Biochemist: How does an antibody grip a site where histidines and small polar groups sit beside greasy side chains? The target is a putative Se/S carrier protein-like domain-containing protein from Eubacteriales.

Target sequence: MKKYVLSFNSTHHAILAEGVFKSEAIEYKMIPTPRHVSLSCGLSIVFSKDDLDKVNKLIEEKKIEGEVFDY

Starting Fv, numbered sequentially along each chain: VH: QVQLVQSGAEVKKPGSSVKVSCKASGGTSTNSATHWVRQAPGQGLEWMGEIMPSFDYADYNQRFKGRVTITADESTSTAYMELSSLRSEDTAVYYCARLLFIDGKLVIDIWGQGTLVTVSS VL: DIVMTQTPLSLSVTPGQPASISCRSSQSLVLRNGNSNLHWYLQKPGQSPQLLIYEASNRASGVPDRFSGSGSGTDFTLKISRVEAEDVGVYYCMQFYQAPHTFGQGTKLEIK

Backbone model:
Amino acid sequence: MKKYVLSFNSTHHAILAEGVFKSEAIEYKMIPTPRHVSLSCGLSIVFSKDDLDKVNKLIEEKKIEGEVFDY
Amino acid sequence: QVQLVQSGAEVKKPGSSVKVSCKASGGTSTNSATHWVRQAPGQGLEWMGEIMPSFDYADYNQRFKGRVTITADESTSTAYMELSSLRSEDTAVYYCARLLFIDGKLVIDIWGQGTLVTVSS
Amino acid sequence: DIVMTQTPLSLSVTPGQPASISCRSSQSLVLRNGNSNLHWYLQKPGQSPQLLIYEASNRASGVPDRFSGSGSGTDFTLKISRVEAEDVGVYYCMQFYQAPHTFGQGTKLEIK
């Protein structure tokens, strides 16, 4: 299944985003930031394509401070 | 209300190492990040790094990379900061600090009492 | 690294008079929600730092309303409308936008 990674500039934004994923019941795993991602925080969230539209909407609604990349 | 209690003051020789502990008690279990900040006598605050034990993740200010190691023991709610190859300029008060969740935000608001480390020959 | 520059580095203020402290960042601290991830701390003599203002303008719990923060992006101001003896200490701005997190040099406030 195709997956995406949500990455951050800081760890506290990663913690906040994890909280949003839990409250929205989005399945995820915390992972080390993949090498192809150039953002400064070494902690990222991997999630399924099935949830991509929902995650993008949360970012547009300013509930998540992060950026989505291909996994 | 989370409280942070740090280990006592230490006097160290140049070239040695120091390990400062920071024990958390009370408060909520959702605040898992511990930050370390130091302050040389008469000087400002300097961020050293952080640890998030639930994610097995630590991050360090590049100025200290290679000399600082931050660890944690979740079973005792204790974080540790170890600084090696000590120099006289490492004489400082070392603070641990934790995040407060407020208005959907995380901010450093909970501080330990500080640990004075004196490095003298 | 984001450089935080405070001015002045020292203030001597008559009780009851206002004080103003400036903080400038070397890059924008604006988050997607439009807020700036800039905090103000007070370190009273012999104490650990304590939070005064979070995200540029929000007072922390228990902070008197004579303290206010303003600004966005790269330029921020902390104001004390009427300085009291208990306000003595060193004031720091801090960016919490990205690691490594950095503080201003500090502004020491004294009573005349």
């Amino acid at each position: 299944m195709k997956k995406y990674v949500l990455s951050f500039n800081s760890t506290h934004h990663a913690i906040l985003a994890e909280g949003v994923f839990k409250s929205e019941a989005i399945e995820y795993k915390m992972i080390p930031t993949p090498r192809h991602v150039s953002l400064s925080c070494g902690l990222s969230i991997v999630f399924s394509k099935d949830d991509l539209d929902k995650v993008n909407k949360l970012i547009e609604e300013k509930k998540i401070e992060g950026e989505v990349f291909d996994y | 209300q989370v409280q942070l209690v740090q280990s006592g003051a230490e006097v160290k020789k140049p070239g040695s190492s120091v390990k400062v502990s920071c024990k958390a008690s009370g408060g909520t279990s959702t605040n898992s990040a511990t930050h370390w900040v130091r302050q040389a006598p008469g000087q400002g605050l300097e961020w050293m790094g952080e640890i998030m034990p639930s994610f097995d993740y630590a991050d360090y200010n590049q100025r200290f990379k290679g000399r600082v190691t931050i660890t944690a023991d979740e079973s005792t709610s204790t974080a540790y900061m170890e600084l090696s190859s000590l120099r006289s300029e490492d004489t400082a008060v070392y603070y641990c600090a934790r995040l407060l969740f407020i208005d959907g935000k995380l901010v450093i608001d909970i501080w330990g009492q500080g640990t004075l480390v004196t490095v003298s020959s | 690294d984001i450089v935080m520059t405070q001015t002045p580095l020292s203030l001597s203020v008559t009780p009851g008079q206002p004080a103003s402290i400036s903080c400038r960042s070397s890059q924008s601290l604006v988050l997607r929600n439009g807020n700036s991830n800039l905090h103000w701390y007070l370190q009273k003599p012999g104490q650990s730092p304590q939070l005064l203002i979070y995200e540029a303008s929000n007072r922390a719990s228990g902070v008197p309303d004579r303290f206010s923060g303003s600004g966005s992006g790269t330029d921020f101001t902390l104001k004390i409308s009427r300085v009291e003896a208990e306000d003595v200490g060193v004031y720091y701005c801090m960016q919490f936008y990205q690691a490594p997190h950095t503080f201003g040099q500090g502004t020491k406030l004294e009573i005349k």

Structural biologist: It has to pair the polar groups it buries while covering the hydrophobic ones. Every structure and binding effect here is computed, not measured.

Biochemist: Light N33 grazes target K62 and E65, while light F96 rests against target H12 and hydrogen-bonds to it through the backbone. Predict how light N33D with F96H shifts affinity.

Structural biologist: Sharply downward, in the prediction. No reliable complex emerges, and this pair alone cannot show which replacement is responsible.

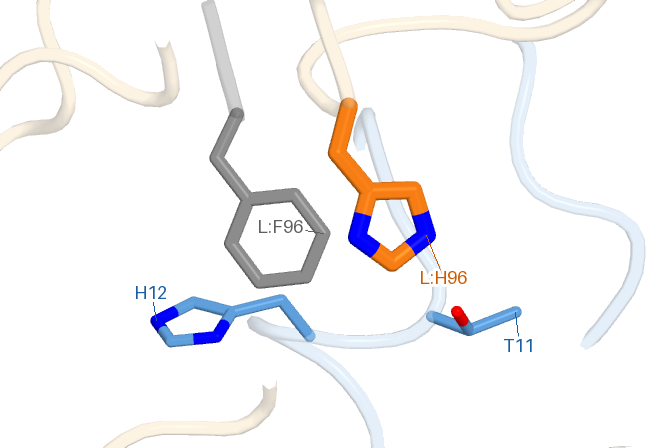
Light F96H near target T11 and H12, with the old side chain gray, the new one orange and target residues blue. Here and below, any dashes link polar atoms that lie close in one sampled model; the text goes by what most predictions agree on, which may be fewer bonds.

Biochemist: Light N37 hydrogen-bonds to target H12, and light A99 skims target N9. Which way does binding move with light N33D, N37S and A99N?

Structural biologist: Predicted binding rises greatly, making this the current lead. Light D33 settles against target K62, plausibly helped by opposite charges, while light S37 loses the hydrogen bond. Light N99 bonds to the target T11 backbone and uses its own backbone to bond with target N9 and S40. That network may anchor the loop, though the three replacements are not separated here.

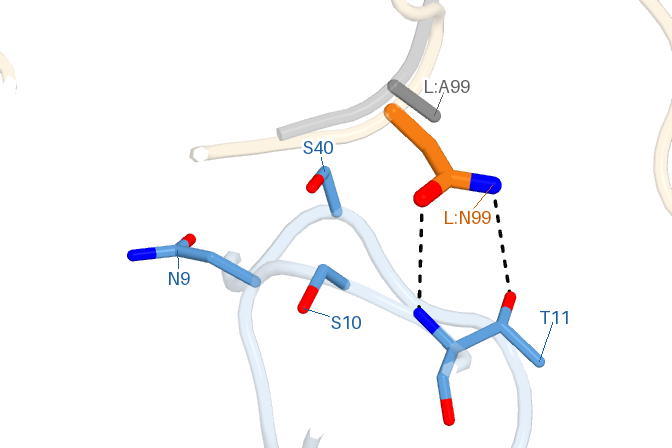
Light A99N with target N9, S10, T11 and S40.

Biochemist: Would you keep or drop light F96N, which replaces the ring lying against target H12?

Structural biologist: Drop it; binding is expected to suffer badly, with no dependable pose. A small amide probably cannot cover the histidine as a phenyl ring does.

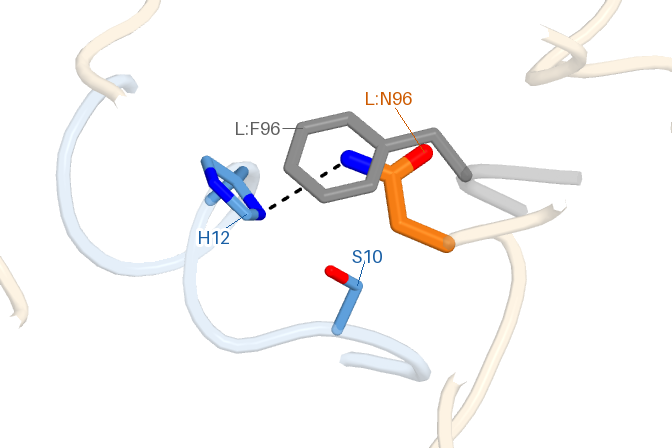
Light F96N beside target S10 and H12.

Biochemist: Light S37 only brushes target H12. Light S37N: keep or toss?

Structural biologist: Either; predicted binding is about the same, so serine stays. The hydrogen bond to target H12 returns without evident benefit. This suggests the earlier gain comes from light N33D, A99N or both.

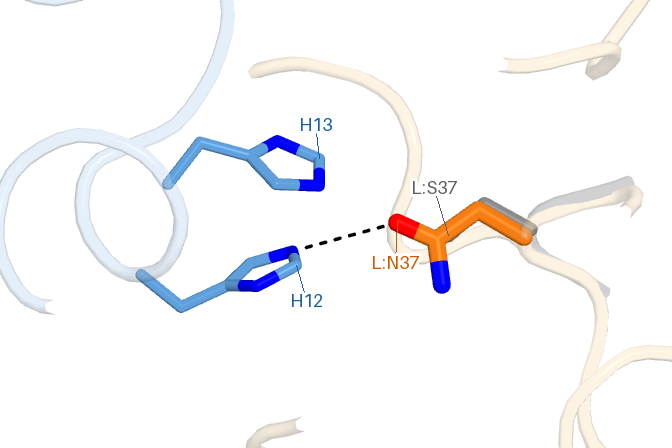
Light S37N near target H12 and H13.

Biochemist: Heavy N31 lightly touches target I15 and E18. Is heavy N31S expected to keep, gain or lose binding?

Structural biologist: It is expected to keep it, leaving the current lead unchanged. Serine just reaches target I15, so this position seems peripheral.

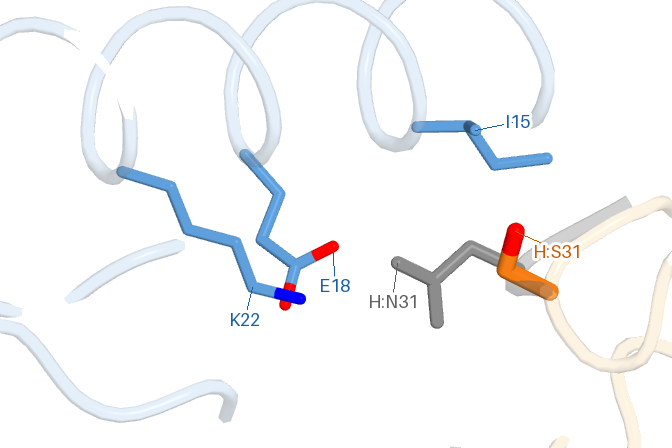
Heavy N31S with target I15, E18 and K22.

Biochemist: Heavy F55 lies against target E18, M30 and L43. Predict the affinity shift for heavy F55P.

Structural biologist: Upward; modelled affinity rises, and this design becomes the current lead. Proline retains target M30 and L43 but leaves E18. A compact side chain may suit that hydrophobic patch without crowding the nearby carboxylate.

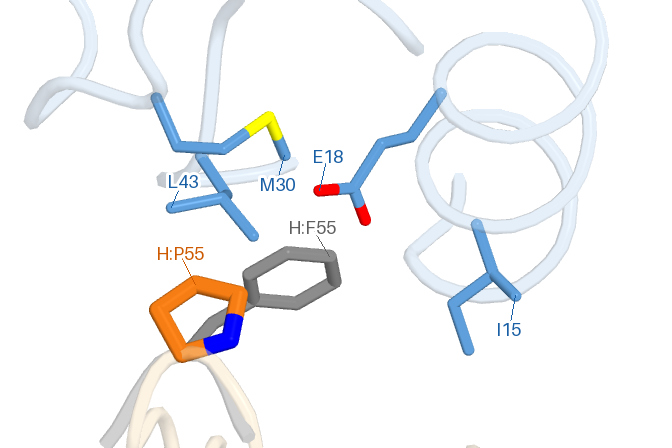
Heavy F55P among target I15, E18, M30 and L43.

Biochemist: Light S37 now has no consistent target contact. Where does binding move with light S37N in this background?

Structural biologist: Nowhere much in the prediction, so serine remains. Asparagine again bonds to target H12, perhaps earning only enough to repay the loss of its water partners.

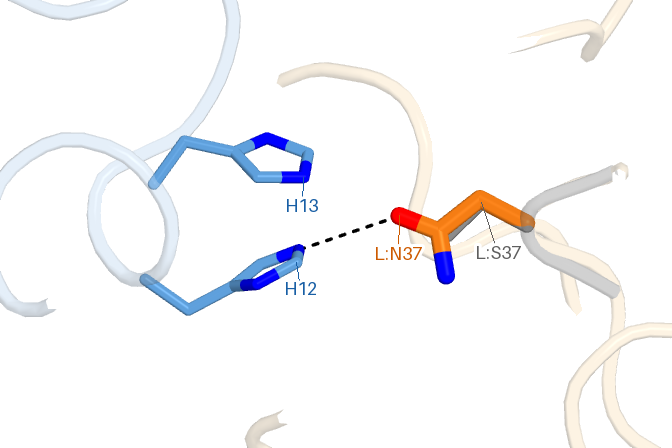
Light S37N beside target H12 and H13.

Biochemist: Light F96 sits on target H12, and light Y97 grazes target N9, S10 and H13. Would you keep light F96L with Y97T?

Structural biologist: Drop it; computed binding is far worse, with no credible docking arrangement. Leucine may be a poor substitute for a flat ring, but losing the tyrosine could also unsettle the loop.

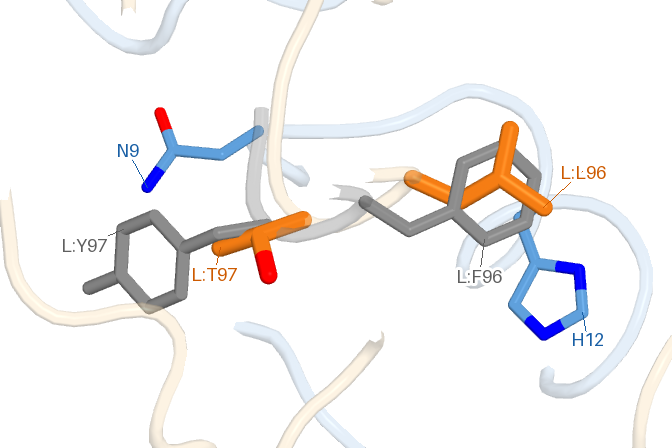
Light F96L and Y97T with target N9 and H12.

Biochemist: Light H101 makes only glancing contact with target S10 and H12. Keep or toss light H101L?

Structural biologist: Toss; predicted binding falls steeply, and the placement becomes uncertain. Such faint contacts do not explain the loss, though this histidine might support its loop's shape.

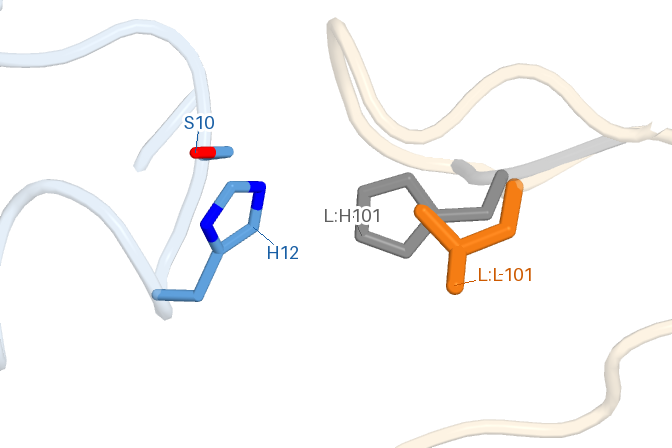
Light H101L overlaid on the earlier design's pose, near target S10 and H12.

Biochemist: Heavy E50 presses against target T11 and hydrogen-bonds to it. Should heavy E50Q keep, gain or lose binding?

Structural biologist: It is predicted to lose a great deal, with no trustworthy complex. Glutamine is nearly the same size, so the charge probably matters, perhaps because a carboxylate better accepts the threonine's hydrogen bond.

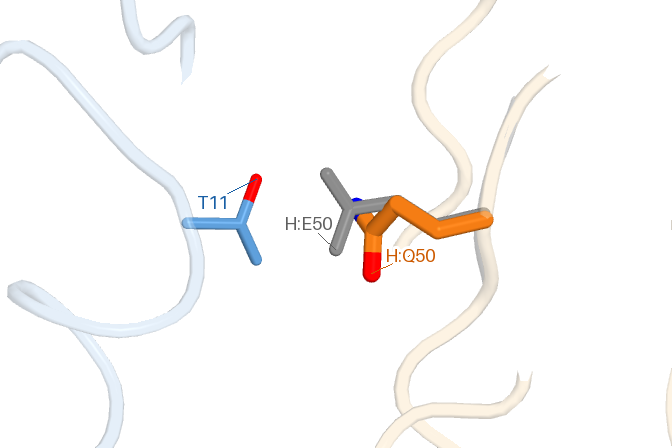
Heavy E50Q overlaid on the earlier design's pose, beside target T11.

Biochemist: Predict the direction for light F96V, at the residue that both covers and bonds to target H12.

Structural biologist: Far downward in modelled affinity. Valine still touches target H12, but its backbone bond moves to target S10. Heavy L99 now meets target H12, and heavy Y57 loses contact with target T11. The smaller side chain apparently lets the interface rearrange unfavorably.

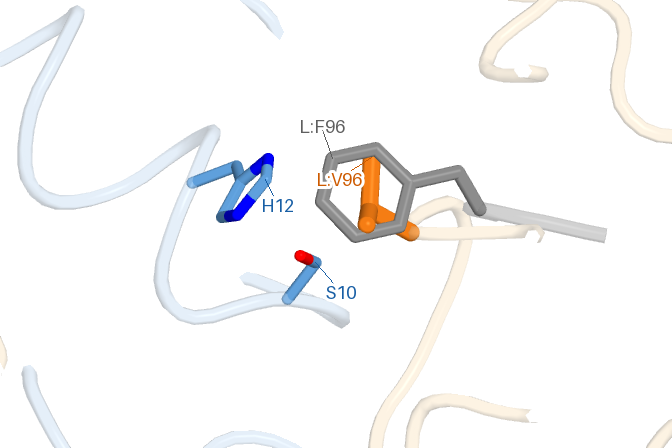
Light F96V with target S10 and H12.

Biochemist: Light R32 lies along target I59 and E65, bonding to E65 and the G66 backbone. Light H101 skims target S10 and H12. Which way does binding go with light R32P and H101D?

Structural biologist: Strongly downward, by prediction, without a settled pose. Proline has neither a backbone NH nor arginine's donors, and aspartate adds charge at an apparently sensitive position. Either could be responsible.

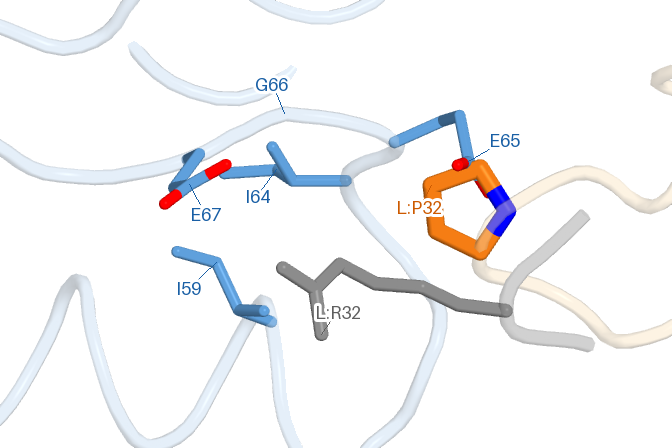
Light R32P overlaid on the earlier design's pose, near target I59, E65 and G66.

Biochemist: Heavy M52 contacts target T11, I15 and L43, while light S37 lacks a steady partner. Keep or drop heavy M52V with light S37N?

Structural biologist: Keep it; predicted binding improves, and both enter the current lead. Heavy V52 retains only target I15, light N37 bonds to target H12, and light L31 picks up target H13. Since light S37N alone is neutral, valine probably drives the gain, perhaps by fitting with less bulk and flexibility.

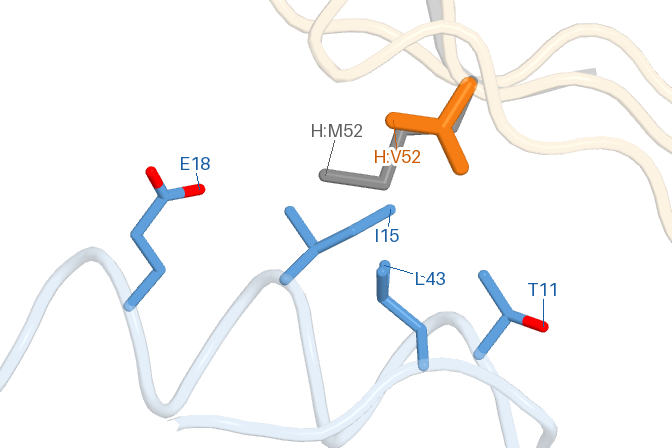
Heavy M52V among target T11, I15, E18 and L43.

Biochemist: Light R32 engages target I59, E65 and G66, and light Q98 leans on target N9. Light R32W with Q98H: keep or toss?

Structural biologist: Toss; expected binding is much poorer, and no convincing complex forms. Tryptophan lacks arginine's charge and flexibility, which may matter beside target E65, but light Q98H could share the blame.

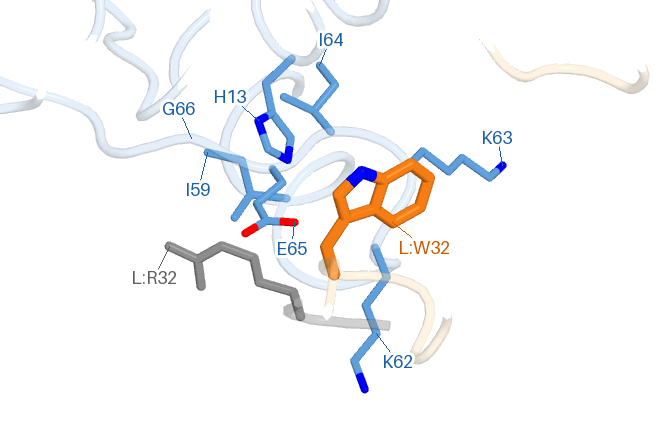
Light R32W near target H13, I59, K62, E65 and G66.

Biochemist: Heavy L106 nestles against target H12, I15 and L16. Do you expect heavy L106R to keep, gain or lose binding?

Structural biologist: I expect a large loss, and the model finds no reliable placement. Arginine would probably bury a charge against a mostly hydrophobic helix face.

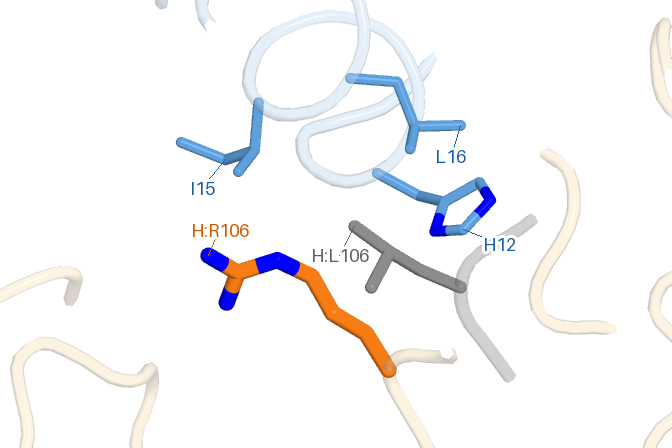
Heavy L106R with target H12, I15 and L16.

Biochemist: Heavy P55 touches target M30 and L43. Predict how heavy P55V shifts affinity.

Structural biologist: Upward in the prediction, so valine joins the current lead. It touches the same residues, leaving the gain unexplained by contacts. A branched shape or freer backbone might fit better.

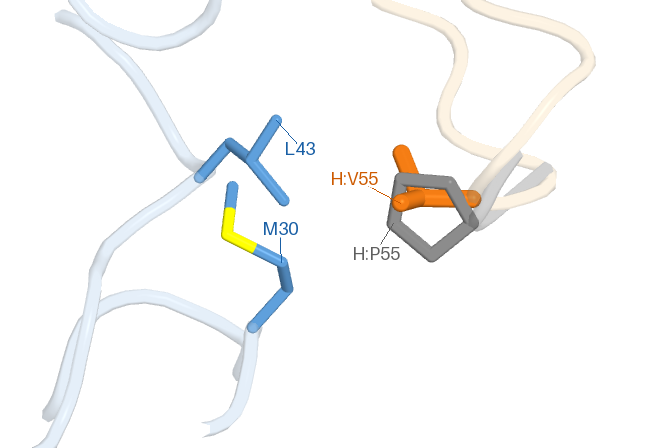
Heavy P55V beside target M30 and L43.

Biochemist: Heavy N31 now has no stable contact, while light N37 and F96 both bond to target H12. Where does binding move with heavy N31L plus light N37D and F96R?

Structural biologist: Steeply downward, as modelled. Heavy L31 grazes target K22, and light D37 bonds to target H12 and H13. The light R96 backbone and light H101 bond to target S10, while light L31 loses target H13. Removing the phenyl ring from target H12 plausibly outweighs the new bonds, though the other replacements may contribute.

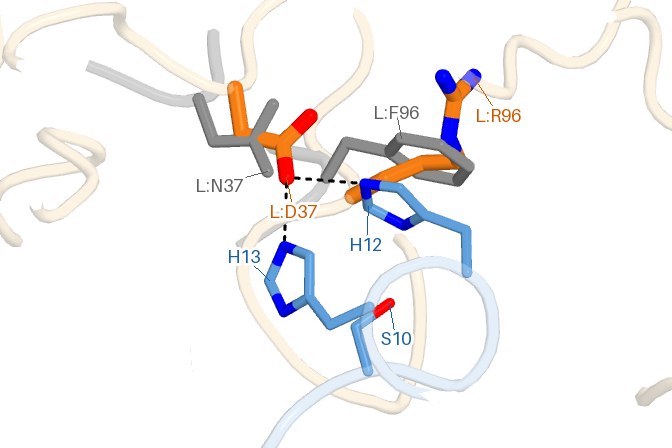
Light F96R and N37D with target S10, H12 and H13.

Biochemist: Which design ranks best overall?

Structural biologist: The one carrying heavy M52V and F55V with light N33D and A99N, relative to the start; light N37 is restored. Its predicted binding is far better than the starting design's, and its interface is confidently modelled.

Its sequence: VH: QVQLVQSGAEVKKPGSSVKVSCKASGGTSTNSATHWVRQAPGQGLEWMGEIVPSVDYADYNQRFKGRVTITADESTSTAYMELSSLRSEDTAVYYCARLLFIDGKLVIDIWGQGTLVTVSS VL: DIVMTQTPLSLSVTPGQPASISCRSSQSLVLRDGNSNLHWYLQKPGQSPQLLIYEASNRASGVPDRFSGSGSGTDFTLKISRVEAEDVGVYYCMQFYQNPHTFGQGTKLEIK

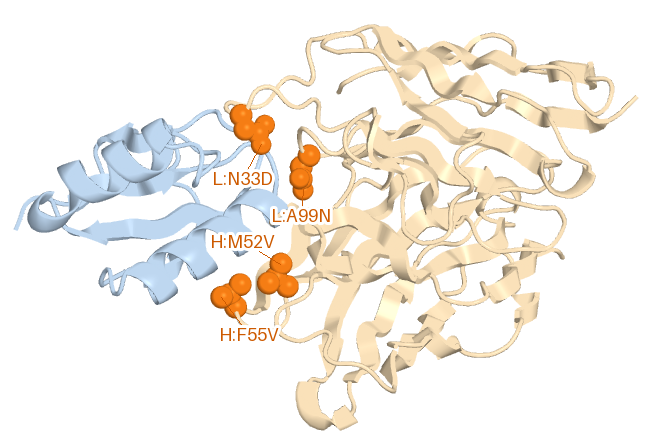
The whole final complex, with the target pale blue, the binder pale orange and side chains that differ from the start as orange spheres.

Biochemist: What does this target want from a binder?

Structural biologist: The predictions favor a phenyl ring at light 96 against target H12, a carboxylate at heavy 50 for target T11, and leucine at heavy 106 on the hydrophobic helix face. Compact valines suit heavy 52 and 55, facing target I15, M30 and L43. Light D33 beside target K62 and light N99 bonding around target T11 are favored together. Light R32 appears worth retaining, although it is only replaced alongside other residues.

Asparagine and serine fare alike at heavy 31 and light 37. The predictions argue against replacing light F96, neutralizing heavy E50, putting arginine at heavy 106, or treating light H101 as dispensable because its contacts look slight.